# A nanobody against a Thermococcus HEPN domain-containing protein

Target, a HEPN domain-containing protein from Thermococcus: MKTDVKDWIRKADEDLKASEILLEQNLYALSCFHAQQAVEKYLKAFLLEHDREISKTHNIKFLLNQCCEIDKSFRELFKSGVHYLTEYAVEVRYPGIYEPDREEAKDALRLAKVVKEFVLRKLMEE

Starting nanobody, numbered sequentially along the chain: QVQLVESGGGSVQPGGSLRLSCVVSGYTSENLPSGWFRQVPGKGLEWVSGIRSLSGYTYYADSVKGRFTISQDNAKNTVYLQMNSLKPEDTAMYYCAAIILTPDGSGTEYYWGKGTQVTVSS

Backbone model:
């Protein structure tokens, strides 16, 4: 695993930890946001390991499609609904609307952990 | 272009029901949170209900919980608001709104319909 890829994984791990702590503190919207950020960084780390350009995007579906071009097994993450996390990167202009509850935040965190394990396994196969 | 078209408004007596529809057309690489807002003339815009189009999670203002139900039919690019047990206080212009991720995924854009009038009176 390349040195810069390891840095991306470390930053993704920081977001995942933040999501977990924020969930425990009942800060569900922030927990969902950091779950999305973690997944974004794990997928970008995989793309970087395979010498792909890192686009400035929050669209998980787009990143997953790019990963599928390298390794088709990433389709499993689509089946899990990982691309739904894109919705948590969206800025909502009106305070107090679209507020996730605890179960929604737990689901976002679970999906982020699935992606972590999937990506780390793929990087170890290299 | 992205367009939102509401329908289903009208006049009804207190305790009645109406179903609003919002059809989204045009370029929509990915629909994100969408929902309904309302406005009484001379008052501010009030959020009513929202749905996350991908995950299906739904959200309601306290004033409508238990009376209104938001749903979607993604095959038809349509969001619905079923309004039951209507009260005179629900009288307003109802607007559909959608938040759409920009094509490059770096930002969001808000799109609004023209509105549909709901009037609840005896």
């Amino acid at each position: 695993m390349k040195t810069d890829v390891k840095d991306w994984i470390r930053k993704a791990d920081e977001d995942l930890k933040a999501s977990e702590i924020l969930l425990e503190q009942n800060l569900y919207a922030l927990s969902c946001f950091h779950a999305q950020q973690a997944v974004e960084k794990y997928l970008k780390a995989f793309l970087l390991e395979h010498d792909r350009e890192i686009s400035k995007t929050h669209n998980i579906k787009f990143l997953l499609n790019q990963c599928c071009e390298i390794d088709k097994s990433f389709r499993e993450l689509f089946k899990s609904g990982v691309h739904y996390l894109t919705e948590y990167a969206v800025e909502v202009r009106y305070p107090g609307i679209y507020e996730p509850d605890r179960e929604e935040a737990k689901d976002a965190l679970r999906l982020a952990k699935v992606v972590k394990e999937f990506v780390l396994r793929k990087l170890m196969e290299e | 272009q992205v367009q939102l078209v509401e329908s289903g408004g009208g006049s009804v007596q207190p305790g009645g029901s109406l179903r609003l529809s919002c059809v989204v057309s045009g370029y929509t690489s990915e629909n994100l949170p969408s929902g309904w807002f309302r406005q009484v003339p001379g008052k501010g815009l009030e959020w009513v209900s929202g749905i996350r189009s991908l995950s299906g999670y739904t959200y309601y203002a306290d004033s409508v919980k238990g009376r209104f139900t938001i749903s979607q039919d993604n095959a038809k690019n349509t969001v619905y608001l079923q309004m039951n047990s209507l009260k005179p206080e629900d009288t307003a212009m109802y607007y559909c709104a959608a938040i759409i991720l920009t094509p490059d995924g770096s930002g969001t854009e808000y799109y609004w319909g023209k509105g549909t009038q709901v009037t609840v009176s005896s």

All structures and effects on binding were computed predictions, not measurements.

## CDR2 and the target helix around E87

The S55I mutant's affinity was estimated to be lower than that of the parent sequence, here the starting nanobody. In CDR2, S55 had rested against target Y84 and hydrogen-bonded to target E87. The mutant could not be placed reliably on the target, perhaps because isoleucine is bulkier and has no hydroxyl to offer a carboxylate.

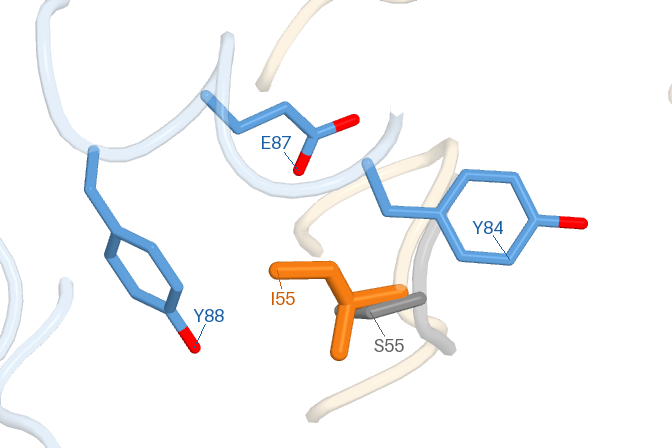
S55I near target Y84, E87 and Y88, with the old side chain gray, the new one orange and target residues blue. The close-ups each come from a single predicted structure, whose polar contacts are dashed; the discussion ignores those that don't recur across predictions.

With L32Q + R52K + L101N, the binder was predicted to bind worse. L32 in CDR1 had touched target E87 and V90, and L101 in CDR3 target N59. R52 in CDR2 had formed a salt bridge with target E104 and hydrogen bonds to the backbone of E87 and Y98. Making both leucines polar may have cost nonpolar contact, but no dependable complex emerged and the effects could not be separated.

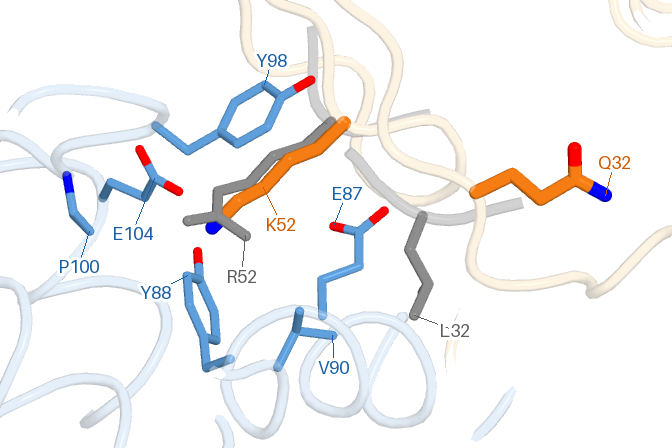
R52K and L32Q with target E87, Y88, V90, Y98 and E104.

The computed affinity conferred by R52L + Y57P trailed that of the parent sequence by a wide margin. Both CDR2 residues had contacted target E104, and without them the binding mode was uncertain. Leucine cannot form a salt bridge, while proline removes the aromatic ring and restricts the backbone, so either could have been responsible.

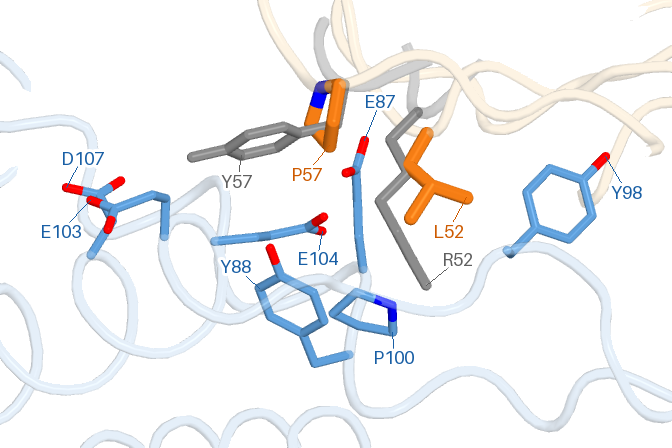
R52L + Y57P laid onto the earlier design's pose, near target E87, Y88, Y98 and E104.

L54I was predicted to be unfavorable for binding. L54 had lain against target Y84 and E87, with its backbone hydrogen-bonded to E87. The mutant's position was poorly defined. Isoleucine is similarly hydrophobic but branches closer to the backbone, which suggested that shape mattered in this part of CDR2.

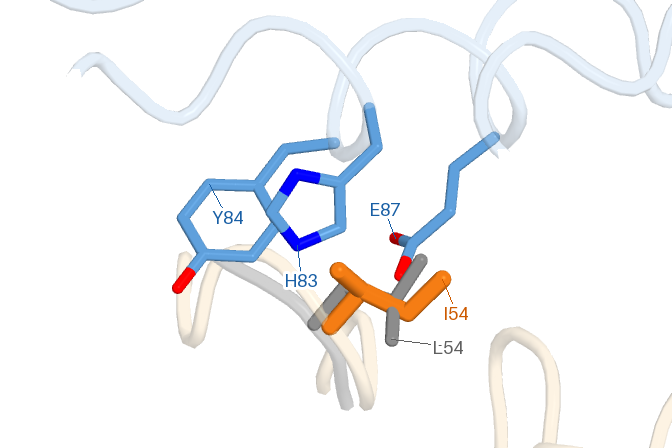
L54I beside target H83, Y84 and E87.

## CDR3, the target's K56 loop and neighboring contacts

The I99D + G105P + S106A mutant's affinity was estimated to fall below that of the parent sequence. In CDR3, I99 had touched target V90, G105 had made a backbone-to-backbone hydrogen bond with target H58, and S106 had grazed target K56 and H58. No convincing complex was obtained. A charge beside valine or a rigid proline lacking a backbone NH could each have disturbed the fit.

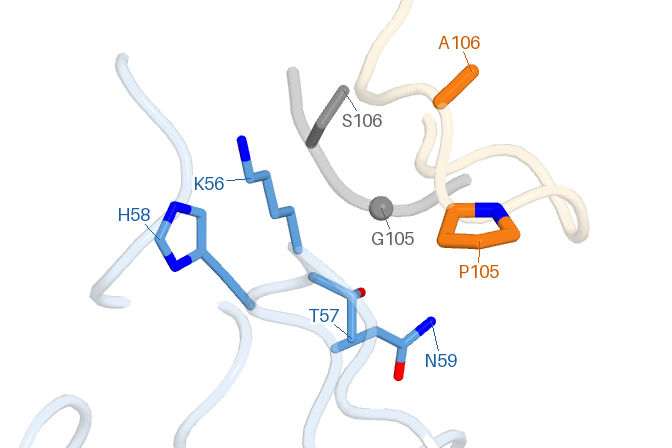
G105P and S106A along target K56, T57, H58 and N59.

Given R52K + S106T, the binder was expected to bind better, and this mutant became the parent sequence. K52 kept the salt bridge to target E104 and lay against target E87, Y88 and Y98, although arginine's hydrogen bonds to the backbone were absent in this model. T106 made fuller contact with target K56, plausibly through its added methyl group. Neither mutation could be credited alone, but lysine was evidently acceptable at position 52, casting suspicion on the leucine replacements in the earlier R52K mutant.

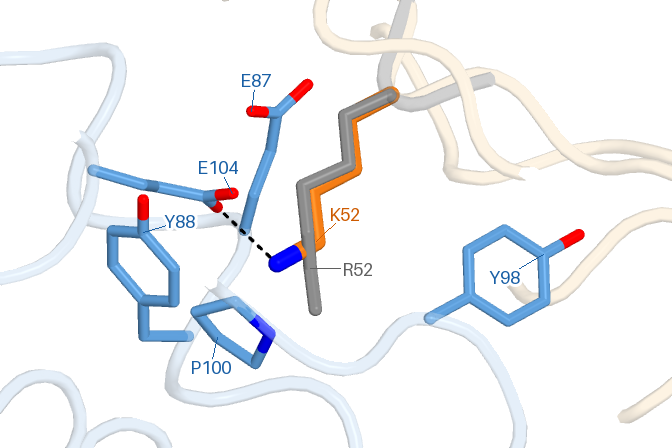
R52K among target E87, Y88, Y98, P100 and E104.

The modelled affinity conferred by E30S + T106Q was below that of the parent sequence. E30 in CDR1 had hydrogen-bonded to target N59, whereas the shorter serine made no lasting contact. Q106 still touched target K56. The lost reach of glutamate was the more visible explanation, though a cost from glutamine could not be excluded.

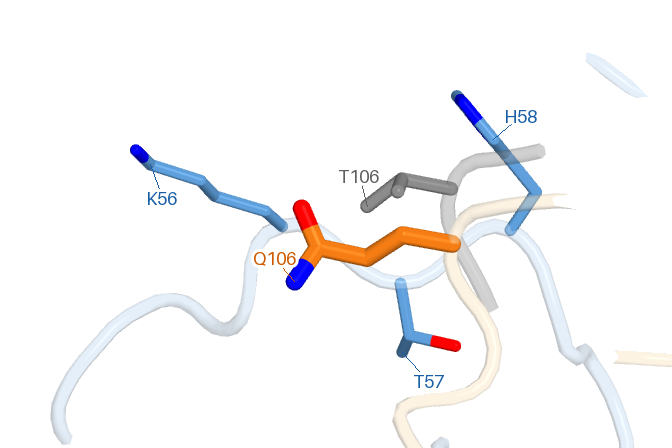
T106Q beside target K56, T57 and H58.

## CDR1, CDR3 and the target stretch from V90 to Y98

P33L was predicted to be favorable for binding and was carried forward. Proline had touched only target Y98; leucine kept that contact and also reached target V90, while the binder's neighboring L32 gained contact with target T86. The longer aliphatic side chain probably filled the space between the valine and the aromatic ring more completely.

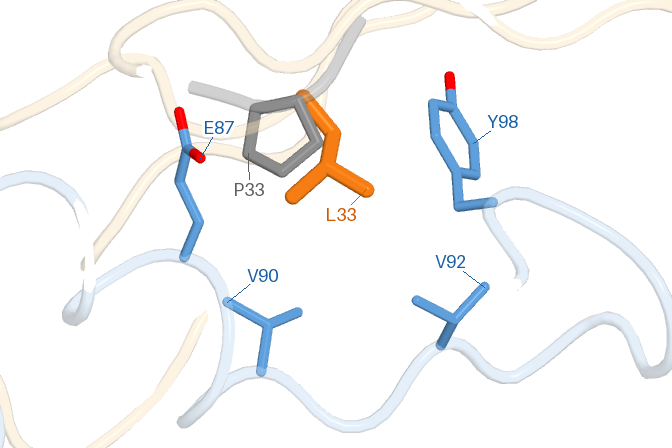
P33L with target E87, V90, V92 and Y98.

The L32F + L33F + Y110H mutant's affinity was estimated to be far lower than that of the parent sequence. The two leucines had together covered target T86, E87, V90 and Y98. Y110 in CDR3 had rested on target R93 and Y94 and hydrogen-bonded to the R93 backbone. The mutant had no trustworthy placement. Adjacent phenyl rings may have crowded a surface that accommodated leucine, although histidine could also have contributed.

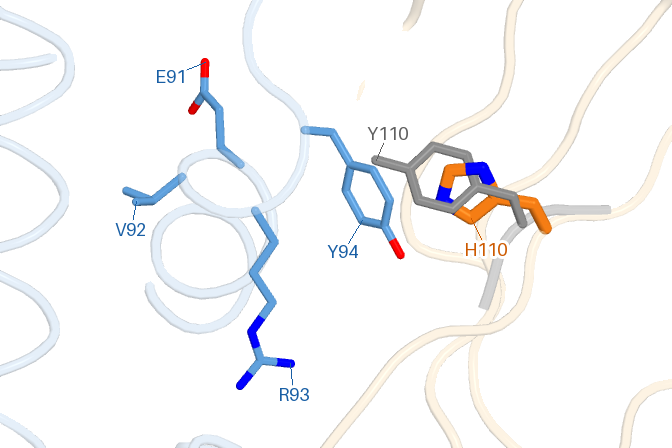
Y110H near target E91, V92, R93 and Y94.

With T106H + Y110H, the binder was predicted to bind less well. H106 kept contact with target K56 and added a hydrogen bond to its backbone. H110 stayed against target R93 and Y94 but lost the bond to the R93 backbone, and in CDR1, L32 withdrew from target T86 and L33 from target V90. The new hydrogen bond apparently did not offset these losses. The milder decline also suggested that the phenylalanines had added to the previous mutant's penalty.

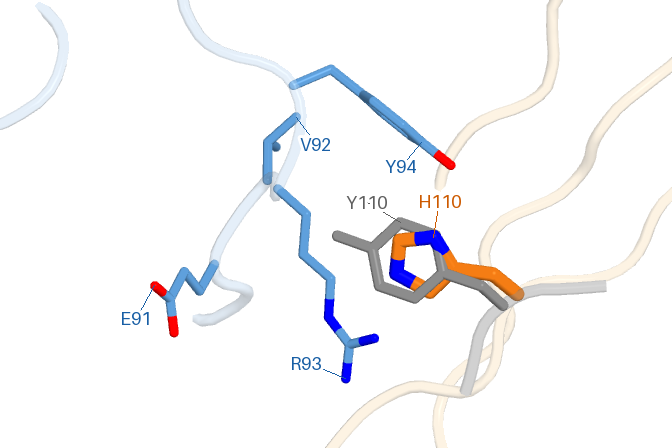
Y110H, from the T106H + Y110H mutant, with target E91, V92, R93 and Y94.

## The CDR2 and CDR3 sides of the interface

The predicted affinity conferred by L54S + Y57N + Y59A fell far short of that of the parent sequence. L54 had covered target Y84 and E87, and Y57 had touched target E104. Y59 had lain against target Y98 and E99 while hydrogen-bonding to E104. Shrinking all three probably stripped too much contact surface from CDR2, and the model found no secure arrangement.

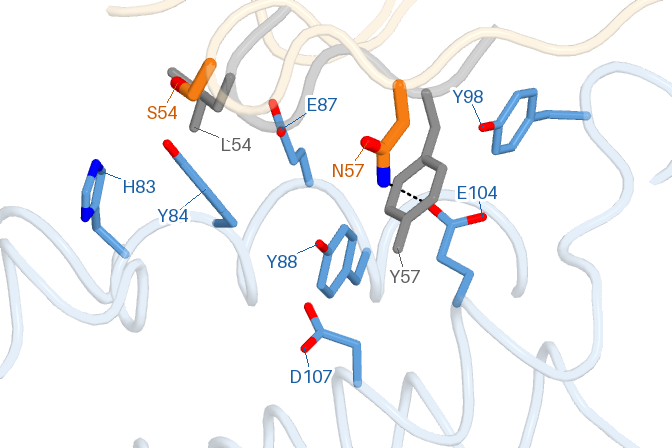
L54S and Y57N near target Y84, E87, Y88, Y98 and E104.

I99V + T108S + Y110D was computed to be favorable for binding, and the mutant became the parent sequence. In CDR3, V99 touched target Y94 where isoleucine had touched V90. S108 retained contact with target V90 and added a hydrogen bond to target R93. D110 gave up tyrosine's contacts with R93 but lay against Y94 and hydrogen-bonded to it. Elsewhere, L33 gained target E91 and Y94, and K52 also reached E91. The smaller side chains may have let the surfaces settle closer together, though no single mutation was isolated.

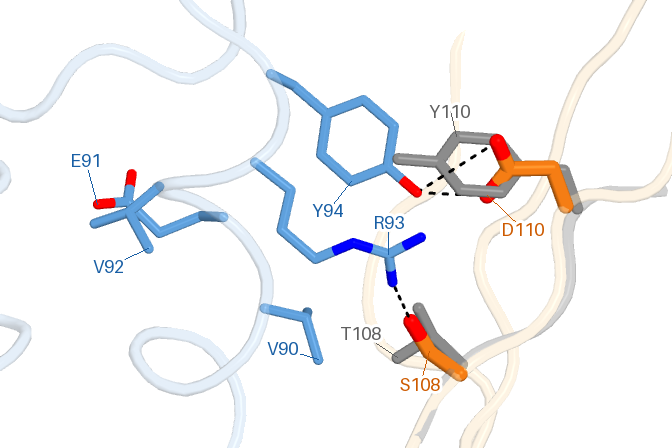
Y110D and T108S with target V90, E91, R93 and Y94.

## CDR2 and its neighbors

The S34L + L54I + S55N mutant's affinity was estimated to be much lower than that of the parent sequence. In CDR1, L34 only brushed target Y98, losing serine's backbone hydrogen bond to it. I54 touched target Y84, L85 and Y88, but the hydrogen bonds from binder positions 54 and 55 to target E87 disappeared. L32 and L33 also lost contacts. K52 gained a salt bridge to E87, which apparently could not compensate for the disrupted network.

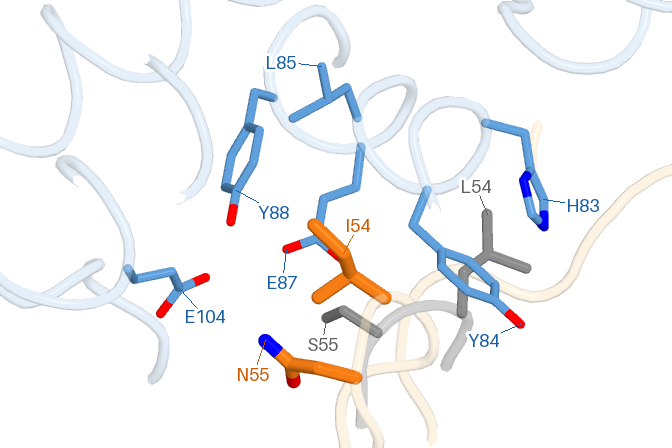
L54I and S55N with target Y84, L85, E87, Y88 and E104.

Carrying G50D + I51W, the binder was predicted to bind far worse. Both original CDR2 residues had only skimmed target Y98. D50 formed a hydrogen bond to target Y94, while W51 made no persistent contact. Framework F37 gained target Y94 and P95, but L32 lost target T86 and E87, and L33 lost target E91. The added bulk may have shifted the binder and pulled CDR1 from the helix.

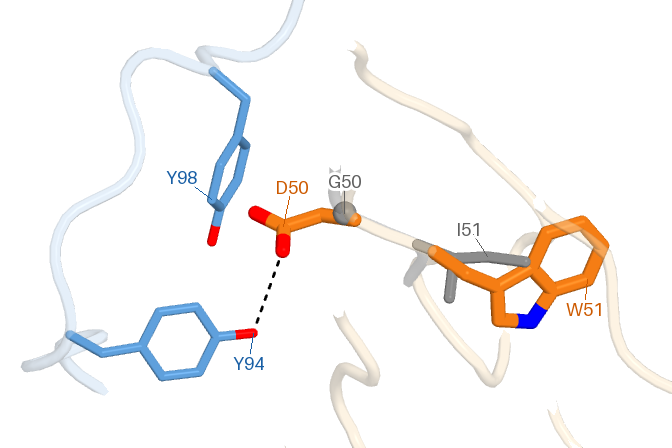
G50D + I51W near target Y94 and Y98.

The computed affinity conferred by Y59I + T106H + S108Y lagged far behind that of the parent sequence, and the complex was poorly determined. Isoleucine could not reproduce the hydrogen bond from Y59 to target E104. Tyrosine may have been too large for the place of S108 beside target V90 and R93. Histidine at 106 had earlier kept contact with target K56, but its share here was unknown.

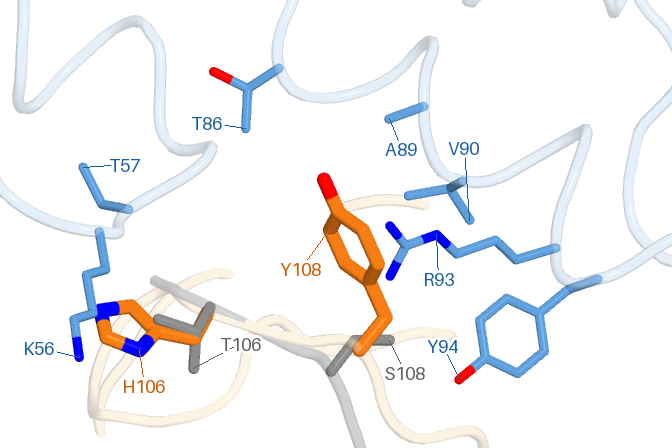
S108Y and T106H near target K56, T57, V90 and R93.

L54R was predicted to be unfavorable for binding. Arginine preserved the contacts with target Y84 and E87, including the backbone hydrogen bond, and the binder's L101 gained target T86. The contacts did not explain the decline. One possibility was the cost of partly burying a charge that formed no salt bridge.

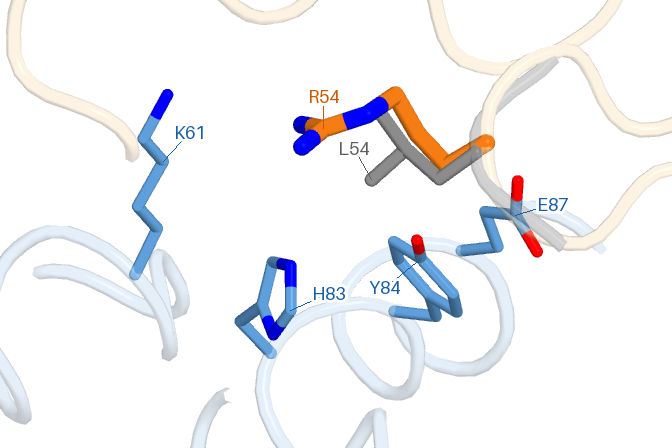
R54 of the L54R mutant with target K61, H83, Y84 and E87.

The S55N mutant's affinity was estimated to be far below that of the parent sequence. Asparagine still touched target Y84 but lost both the side-chain and backbone hydrogen bonds to target E87. The binder's S34 also lost its bond to target Y98, and L32 and L33 shed contacts, while K52 gained a salt bridge to E87. Together with S55I, this suggested that the site needed serine's small size and hydroxyl geometry, and that polarity alone was insufficient.

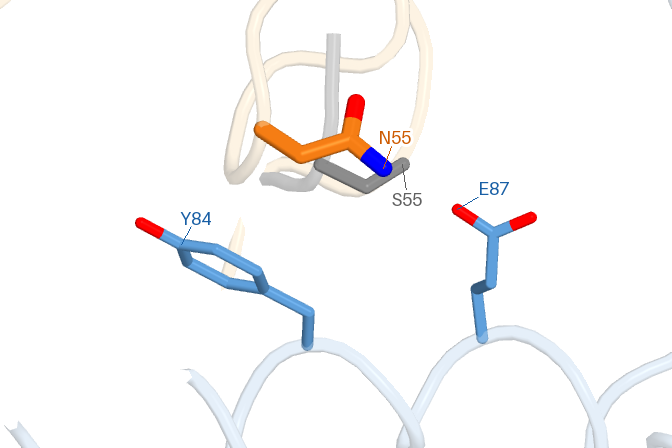
S55N beside target Y84 and E87.

With K52V + S55W + S108I, the binder was expected to bind much worse, and no reliable binding mode emerged. Valine removed the charge with which K52 had bridged target E91 and E104. Tryptophan and isoleucine replaced the small hydroxyl side chains that had bonded to target E87 and R93, respectively. Any of these losses could have contributed.

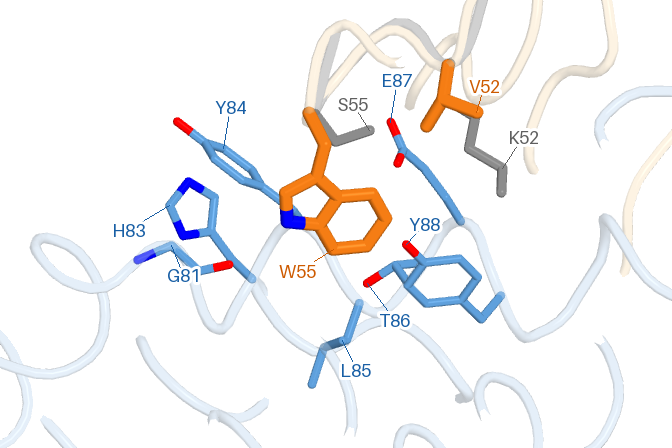
K52V and S55W laid onto the earlier design's pose, near target Y84, T86, E87 and Y88.

## What the predictions favored at this interface

The best design carried P33L + R52K + I99V + S106T + T108S + Y110D. It had a confidently modelled interface and was predicted to bind far better than the starting nanobody.

Final sequence: QVQLVESGGGSVQPGGSLRLSCVVSGYTSENLLSGWFRQVPGKGLEWVSGIKSLSGYTYYADSVKGRFTISQDNAKNTVYLQMNSLKPEDTAMYYCAAVILTPDGTGSEDYWGKGTQVTVSS

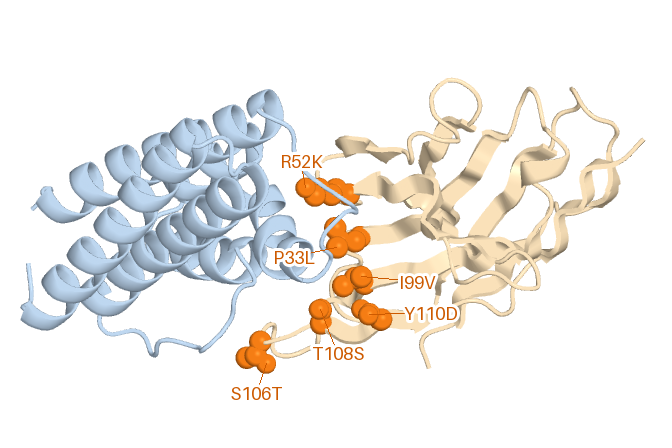
The final complex, with the target pale blue, the binder pale orange and side chains that differ from the start as orange spheres.

In CDR2, the predictions favored a hydrogen-bond network around target E87, supplied by the backbone of binder residues 53 to 55 and the hydroxyl of S55. Leucine was preferred at 54, against target Y84. Position 52 appeared to need a long, positive side chain facing target E91 and E104, with Y57 and Y59 also meeting E104.

In CDR1, they favored leucines at 32 and 33 along the target surface from T86 to Y98. The best design also retained the S34 backbone bond to target Y98, a salt bridge from E30 to target K61, and framework W47 against target I97.

In CDR3, the favored combination was compact: V99 and D110 at target Y94, S108 at target V90 and R93, and T106 at target K56. The backbone of binder D104 and G105 bonded to target T57 and H58.

The predictions argued against replacing L54 or S55, even conservatively. With less certainty, because these mutations came in groups, they also disfavored removing the charge at 52, losing the CDR2 tyrosines, introducing proline at 57 or 105, and adding bulk at 32–34, 50–51 or 108 beyond that of the best design. A new hydrogen bond or salt bridge did not raise predicted affinity when established contacts in CDR1 or around target E87 were lost along with it.